# Supplementary Note: Substitutions in a Nanobody Facing a Mixed Apolar and Charged Strand Surface

The target was a DUF4387 domain-containing protein from Halobacteria, possibly one domain of a longer chain. The site posed a mixed chemical problem. Its strands presented apolar side chains (Val62, Val64, Phe66) beside polar ones (Asn17, Thr24, Asn61), with Lys16 and Lys73 adding positive charge and Glu46, Glu58 and Asp21 adding negative charge. A binder had to cover the apolar patch while matching the charges around it.

Target sequence: MPKKTLYELTKTVRSKNASVDHITFDVIFSDQAVYEYVRDNRLVTEEDIAALYDIPLEKINVFVYFDPAKALKFTLSRPQPSGGPGEGDVYGAQQYAPLFDVELSIPESLAD

The binder was a nanobody, numbered sequentially along the chain shown.

Starting binder sequence: EVQLVESGGGLVQAGGSLRLSCVASGISLRNLILAWYRQPPGNERDWVATIYEERTKYADSVKGRFTVSRDNAKNTLYLQMNSLEPEDTATYYCWDYNNNIWGQGTLVTVSS

Predicted starting complex, target first:
Amino acid sequence: MPKKTLYELTKTVRSKNASVDHITFDVIFSDQAVYEYVRDNRLVTEEDIAALYDIPLEKINVFVYFDPAKALKFTLSRPQPSGGPGEGDVYGAQQYAPLFDVELSIPESLAD
Amino acid sequence: EVQLVESGGGLVQAGGSLRLSCVASGISLRNLILAWYRQPPGNERDWVATIYEERTKYADSVKGRFTVSRDNAKNTLYLQMNSLEPEDTATYYCWDYNNNIWGQGTLVTVSS
């Protein structure tokens, strides 16, 4: 199966502060069939996000595959100030950068 | 204008129960990702519970004691809090994840 990055599979990946302590993320897929495949096979899990941001699972408050927007939506408590994934991490501005490192195995029939 | 208004807070003895309400106006709560957060005096805002459709998730500190629910006909989000402890003392906020809208909060004080 070819490997594709979240960047390649999505039309929008963004983050913003929800409050002083919390950051929300939207990972919006371009294609319905790709979204359904990712969702149904759980290609991105809470454990994956926790590992990517180096945080305990408990720090993930919201983790939802949101069908109306073809999106994975999640919120986490602010990462530790130890310099996690994505060099030059600027809280609230570039928090989504580590998501670009995520690769998913997608069937060739769904890969464009 | 979209507003979320919490109510139901107050003073309660340890071991008691309270039910918080969050009434939405200007928007339907149907199909939204909704959450409860709380802010203990002098502390940061902590996540309590999340609901999307029939799926719920709870912070470890409240599992088994708190229940989040929604009544779409009344456009209201609820938090049932049982077996309250002094550590549950906080201002409780409802949050509309999709629009990033917070209520003004309702104070819960749990005395020993």

In the starting model, binder Ile33 (CDR1) and Tyr52 (CDR2) covered target Val64 and Phe66. Binder Lys57 (CDR2) formed a salt bridge with target Glu46. In CDR3, Trp95 lay against target Ala18 and Thr24, Tyr97 reached Thr24, Val62 and Lys73, and Asn98 met Phe66. Framework residues Tyr37 and Trp47 contacted target Asn61.

Both the structures and the verdicts below are a prediction model's reading of the interface; none was measured in a laboratory.

## 1. Tyrosine 97 to aspartate

The first candidate changed binder tyrosine 97, in CDR3, to aspartate, and the substitution was disfavored by the calculation. Tyr97 had packed against target Thr24, Val62 and Lys73, while its side chain hydrogen-bonded to Asp26 and to the backbone of Phe25. Asp97 was not placed confidently, so its new contacts are unknown. A likely cost was a second negative charge near target Asp26. The starting design remained the running best.

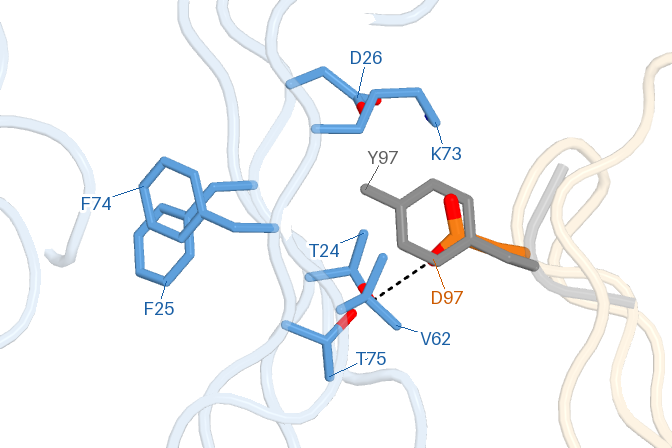
Close-up of tyrosine 97 to aspartate (old side chain gray, new one orange), with target Thr24, Phe25, Asp26, Val62, Lys73, Phe74 and Thr75 in blue. These views use one predicted model apiece and draw its polar contacts as dashes; only those that persist from model to model count as bonds in the text.

## 2. Tyrosine 52 to phenylalanine, with asparagine 98 to leucine

This candidate paired tyrosine 52 to phenylalanine in CDR2 with asparagine 98 to leucine in CDR3. The calculation was indifferent, ranking it about level with the running best, which was kept. Phe52 held the same target neighbors as Tyr52, Val64 and Phe66. Leu98 kept Asn98's contact with Phe66 and added Lys73, while binder Ile33 lost its own contact with Lys73. The near-unchanged contact pattern may explain the near-unchanged verdict, although the pair does not reveal either substitution's separate effect.

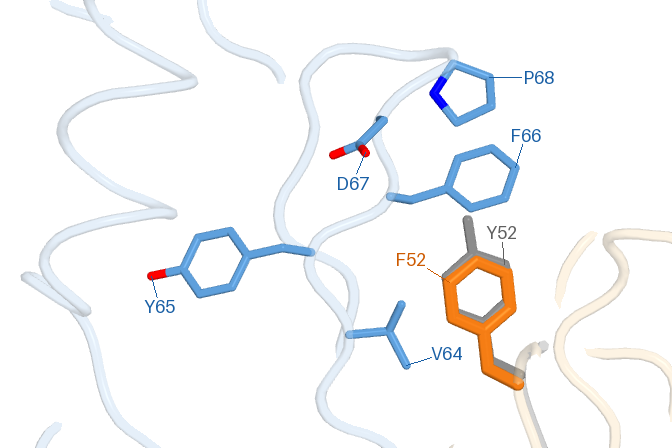
Close-up of tyrosine 52 to phenylalanine, with target Val64, Tyr65, Phe66, Asp67 and Pro68.

## 3. Tyrosine 97 to phenylalanine

Binder tyrosine 97 was next changed to phenylalanine, which removes only the hydroxyl group. This too was disfavored by the calculation, and the running best stood. The original side chain had combined packing on target Thr24, Val62 and Lys73 with hydrogen bonds to Asp26 and the backbone of Phe25. Phenylalanine cannot make those hydrogen bonds, but the model gave Phe97 no dependable position, so the contacts do not establish why it ranked lower.

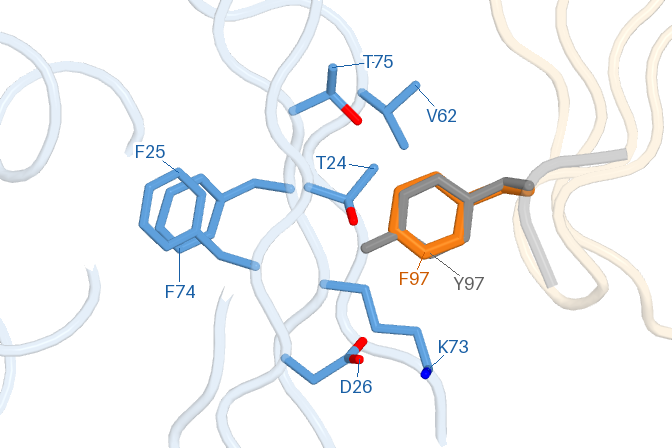
Close-up of tyrosine 97 to phenylalanine, with target Thr24, Phe25, Asp26, Val62, Lys73, Phe74 and Thr75.

## 4. Tyrosine 52 to arginine

Here binder tyrosine 52 became arginine. The calculation strongly disfavored it, and the running best was unchanged. Tyr52 had rested on target Val64 and Phe66, an apolar pair. No reliable placement emerged for Arg52. The probable reason is that arginine gave up an aromatic ring that suited this apolar patch.

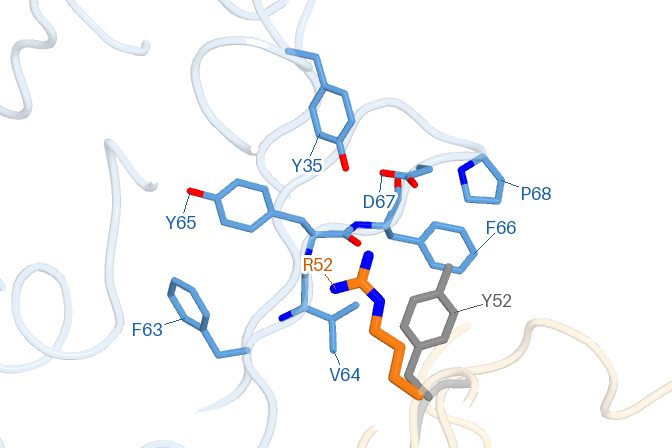
Close-up of tyrosine 52 to arginine, the variant laid onto the earlier design's pose, with target Tyr35, Phe63, Val64, Tyr65, Phe66, Asp67 and Pro68.

## 5. Lysine 57 to arginine, with tyrosine 97 to glutamine

Two substitutions were combined: lysine 57 to arginine in CDR2 and tyrosine 97 to glutamine in CDR3. The pair was favored by the calculation and became the running best. Arg57 preserved both of Lys57's interactions, the salt bridge with target Glu46 and the hydrogen bond to the backbone of Ile60. Gln97 replaced tyrosine's packing and hydrogen bonds with only light contact to Thr24, Asp26, Lys73 and Thr75. Nearby, binder Ile33 gained Val62, and Trp95 exchanged Thr24 for Thr75. These contacts do not clearly explain the gain, and the credit cannot be divided between the two changes.

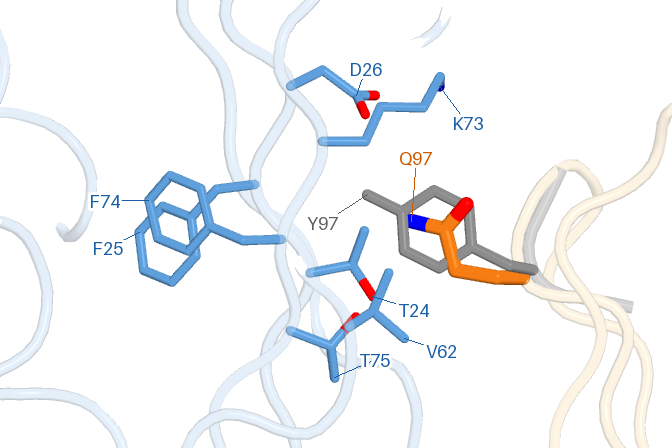
Close-up of tyrosine 97 to glutamine, with target Thr24, Phe25, Asp26, Val62, Lys73, Phe74 and Thr75.

## 6. Isoleucine 33 to leucine, with asparagine 100 to tryptophan

Built on the Arg57/Gln97 design, this candidate changed isoleucine 33 to leucine in CDR1 and asparagine 100 to tryptophan in CDR3. Together they were strongly disfavored by the calculation, so the design from candidate 5 was retained. Ile33 had packed on target Val62, Val64, Phe66 and Lys73; Asn100 had made slight contact with Asn17 and Ala18. Neither new side chain was confidently positioned. The much bulkier tryptophan may have fitted poorly, but the pairing leaves the responsible change uncertain.

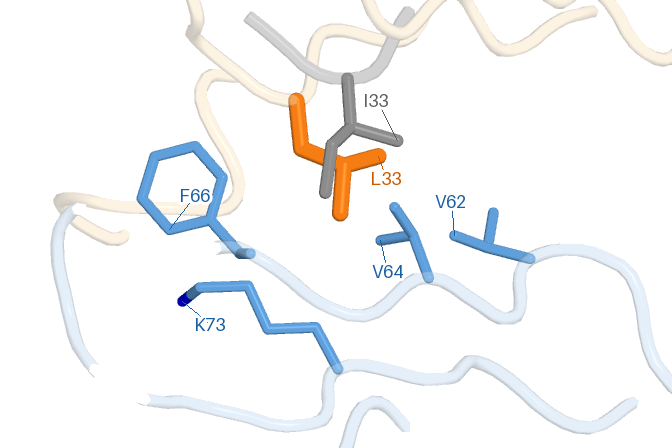
Close-up of isoleucine 33 to leucine, with target Val62, Val64, Phe66 and Lys73.

## 7. Tryptophan 95 to phenylalanine

Changing binder tryptophan 95, in CDR3, to phenylalanine was disfavored by the calculation, and the running best stayed in place. Trp95 had packed on target Ala18 and Thr75. Phenylalanine is also aromatic but smaller, so reduced coverage is a reasonable inference. With Phe95's position unresolved, that loss could not be seen directly.

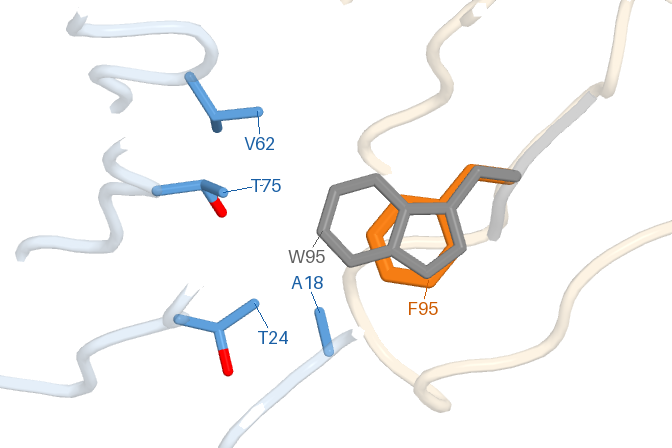
Close-up of tryptophan 95 to phenylalanine, with target Ala18, Thr24, Val62 and Thr75.

## 8. Tyrosine 52 to valine

The next candidate replaced binder tyrosine 52 with valine, and the calculation strongly disfavored it. The running best did not change. Tyr52 still covered target Val64 and Phe66 in that design, whereas the model offered no trustworthy arrangement for Val52. Valine is apolar, like the patch it faced, but it has no aromatic ring; that loss probably mattered.

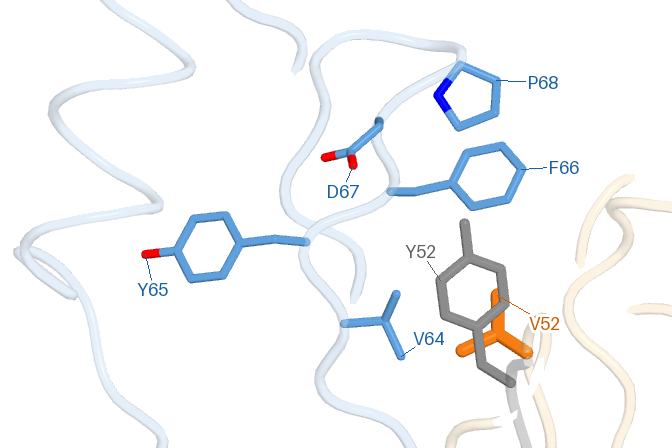
Close-up of tyrosine 52 to valine, with target Val64, Tyr65, Phe66, Asp67 and Pro68.

## 9. Isoleucine 33 to phenylalanine, with tryptophan 95 to serine

Isoleucine 33 to phenylalanine was joined to tryptophan 95 to serine. The combination was strongly disfavored by the calculation, leaving the running best as before. Ile33 had contacted target Val62, Val64, Phe66 and Lys73, and Trp95 had covered Ala18 and Thr75. Serine is far smaller than tryptophan, so lost coverage is a plausible contributor. Both replacements lacked a confident placement, however, and their effects cannot be separated.

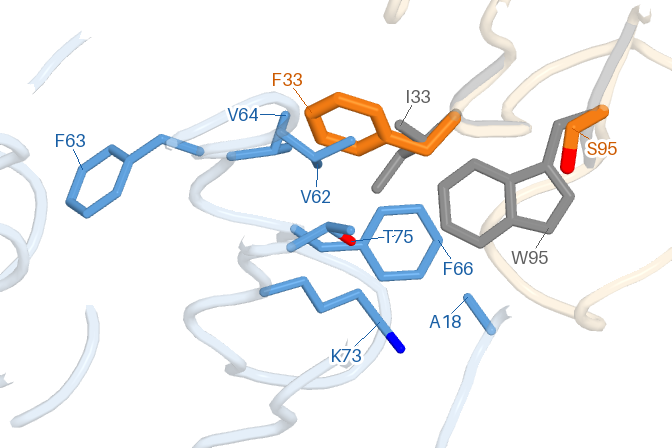
Close-up of isoleucine 33 to phenylalanine with tryptophan 95 to serine, the variant laid onto the earlier design's pose, with target Ala18, Val62, Phe63, Val64, Phe66, Lys73 and Thr75.

## 10. Isoleucine 33 to phenylalanine, with asparagine 100 to aspartate

This time isoleucine 33 to phenylalanine accompanied asparagine 100 to aspartate. Again the calculation strongly disfavored the pair, and the running best was kept. Ile33 had filled the area around target Val62, Val64, Phe66 and Lys73, while Asn100 only grazed Asn17 and Ala18. Phenylalanine's different size and shape may have suited the Ile33 site poorly, but neither new residue was clearly placed and the fault cannot be assigned.

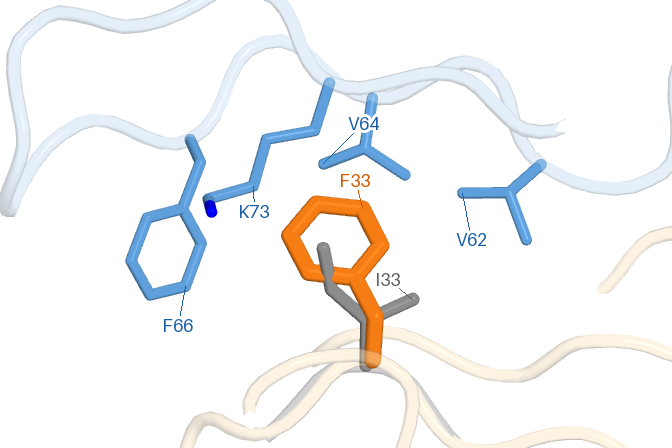
Close-up of isoleucine 33 to phenylalanine, the variant laid onto the earlier design's pose, with target Val62, Val64, Phe66 and Lys73.

## 11. Tyrosine 52 to aspartate

Binder tyrosine 52 was then changed to aspartate, a substitution strongly disfavored by the calculation. The running best remained the Arg57/Gln97 design. Aspartate would have put a small, charged group where an aromatic ring had covered target Val64 and Phe66. That mismatch with an apolar patch is the likely reason, although Asp52's actual contacts could not be determined.

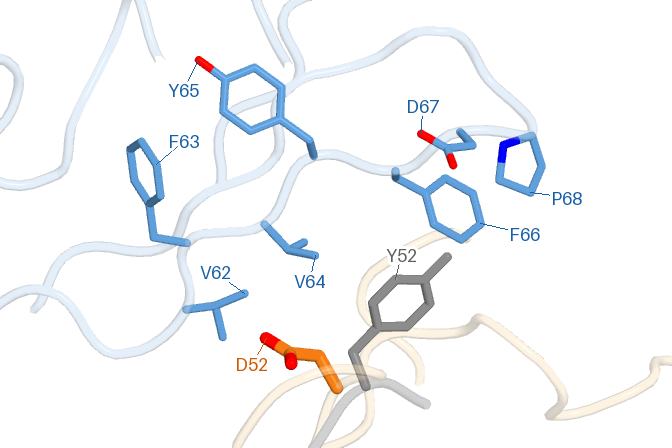
Close-up of tyrosine 52 to aspartate, with target Val62, Phe63, Val64, Tyr65, Phe66, Asp67 and Pro68.

## 12. Glutamine 97 to glycine

Glutamine 97, introduced in candidate 5, was changed to glycine. The calculation favored this single substitution, which was carried forward into a new running best. Gln97 had touched target Thr24, Asp26, Lys73 and Thr75 only lightly; Gly97 retained just a faint contact with Lys73. Removing the side chain therefore sacrificed little visible interaction, but the contacts do not show why the ranking improved.

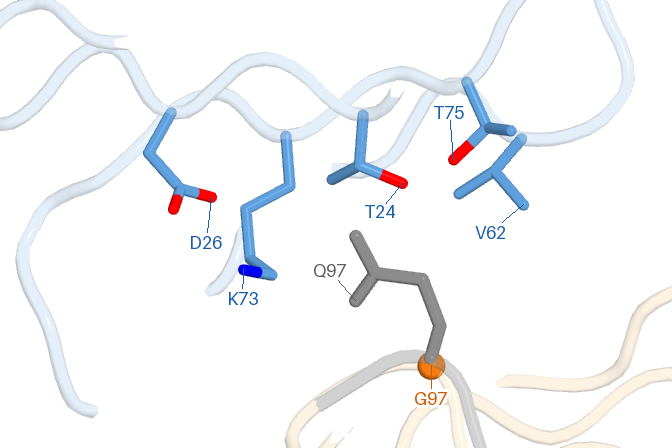
Close-up of glutamine 97 to glycine, with target Thr24, Asp26, Val62, Lys73 and Thr75.

## 13. Tyrosine 52 to leucine, with arginine 55 to leucine

Two CDR2 substitutions, tyrosine 52 to leucine and arginine 55 to leucine, were tested on the Gly97 design. They were strongly disfavored by the calculation, and that design remained the running best. Tyr52 had covered target Val64 and Phe66, while Arg55 made only marginal contact with Tyr65. Loss of the aromatic ring at position 52 may have contributed, but neither leucine had a dependable pose and the pair does not isolate a cause.

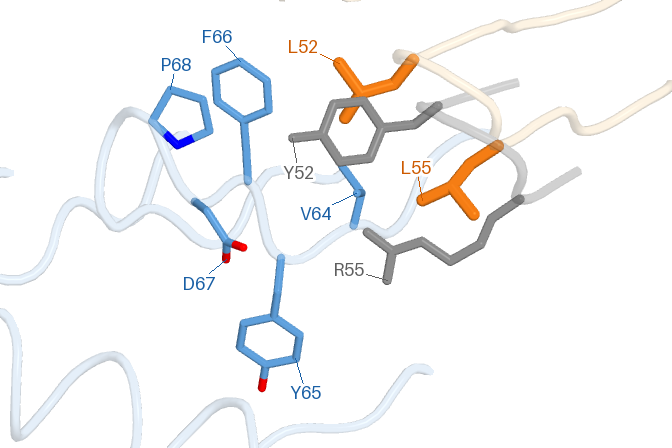
Close-up of tyrosine 52 to leucine with arginine 55 to leucine, with target Val64, Tyr65, Phe66, Asp67 and Pro68.

## 14. Arginine 55 to glutamine, with asparagine 100 to isoleucine

This candidate combined arginine 55 to glutamine in CDR2 with asparagine 100 to isoleucine in CDR3. The pair was favored by the calculation and replaced the running best. Asn100's side chain had hydrogen-bonded to the backbone of target Asn17 and packed on Ala18. Ile100 gave up that hydrogen bond but packed on Lys16, Ala18 and Thr24. Gln55 had no steady target contact, in place of Arg55's slight touch on Tyr65. Broader apolar packing by Ile100 is a plausible source of the gain, though the two changes were not tested apart.

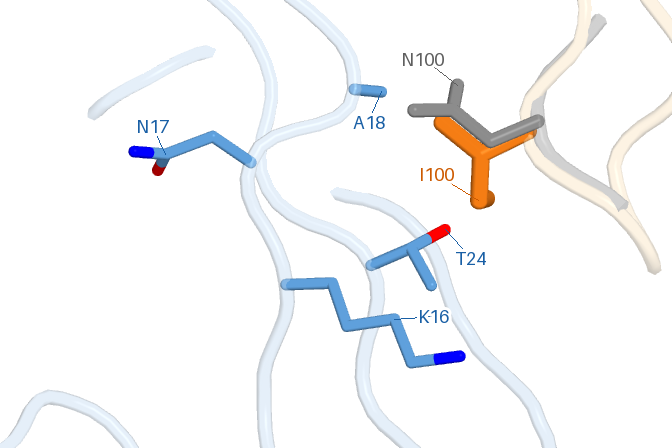
Close-up of asparagine 100 to isoleucine, with target Lys16, Asn17, Ala18 and Thr24.

## 15. Asparagine 98 to lysine

On the Gln55/Ile100 design, binder asparagine 98, in CDR3, was changed to lysine. The calculation strongly disfavored the substitution, so the running best was retained. Asn98 had packed on target Phe66. Lysine would have brought a positive charge into a region that also contains target Lys73, and repulsion is a reasonable inference. Lys98 itself had no confident placement.

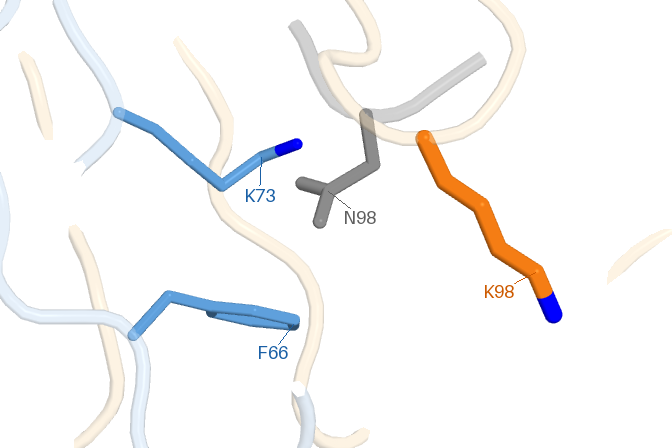
Close-up of asparagine 98 to lysine, with target Phe66 and Lys73.

## 16. Isoleucine 33 to tyrosine, with tyrosine 52 to isoleucine

This candidate changed isoleucine 33 to tyrosine and tyrosine 52 to isoleucine. The calculation strongly disfavored the exchange, and the running best was again kept. Ile33 had packed on target Val62, Val64, Phe66 and Lys73, with Tyr52 beside it on Val64 and Phe66. Moving the aromatic ring from position 52 to position 33 evidently did not preserve the favored arrangement in the model, but the separate contributions remain unknown.

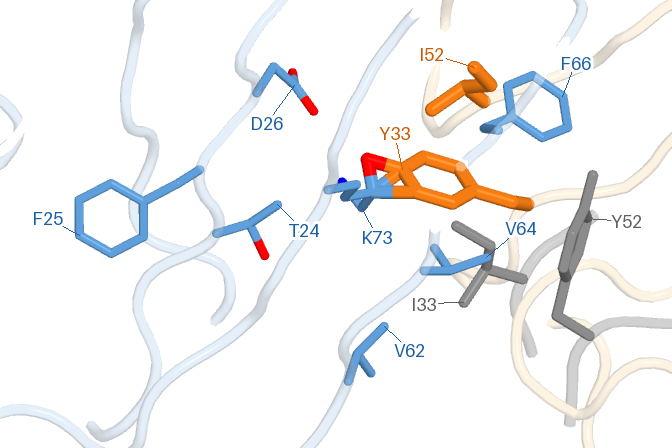
Close-up of isoleucine 33 to tyrosine with tyrosine 52 to isoleucine, with target Thr24, Phe25, Asp26, Val62, Val64, Phe66 and Lys73.

## The overall best design

The best design was the one reached at candidate 14, carrying Arg57, Gly97, Gln55 and Ile100. The calculation strongly favored it over the starting design, with moderate confidence in its predicted interface.

Final binder sequence: EVQLVESGGGLVQAGGSLRLSCVASGISLRNLILAWYRQPPGNERDWVATIYEEQTRYADSVKGRFTVSRDNAKNTLYLQMNSLEPEDTATYYCWDGNNIIWGQGTLVTVSS

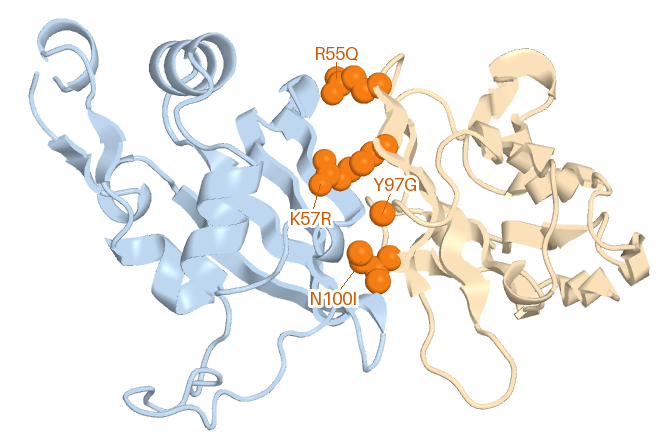
The whole final complex, with the target in pale blue, the binder in pale orange and the side chains that differ from the start as orange spheres.

## What this target wants from a binder

The predictions favored an aromatic side chain at position 52, over target Val64 and Phe66. Tyrosine served there throughout; phenylalanine ranked level when paired with Leu98, while every non-aromatic replacement ranked far lower, some of them in pairs. Beside it, isoleucine at position 33 was the favored choice, but leucine, phenylalanine and tyrosine were tested only alongside other changes. Tryptophan at position 95 was favored for covering target Ala18 and its neighbors; phenylalanine alone ranked lower.

A positive side chain at position 57 suited target Glu46. Arginine and lysine both made the salt bridge, so arginine's advantage remains unproven. At position 100, the favored design used isoleucine against Lys16, Ala18 and Thr24, though that change arrived with Gln55. Position 98 tolerated leucine in a pair, whereas lysine was best avoided.

Position 97 warned against judging by contacts alone. Aspartate and phenylalanine ranked below tyrosine, yet glycine ranked above glutamine despite touching less. The predictions therefore favored keeping this position small, and spending side-chain bulk on the apolar patch instead.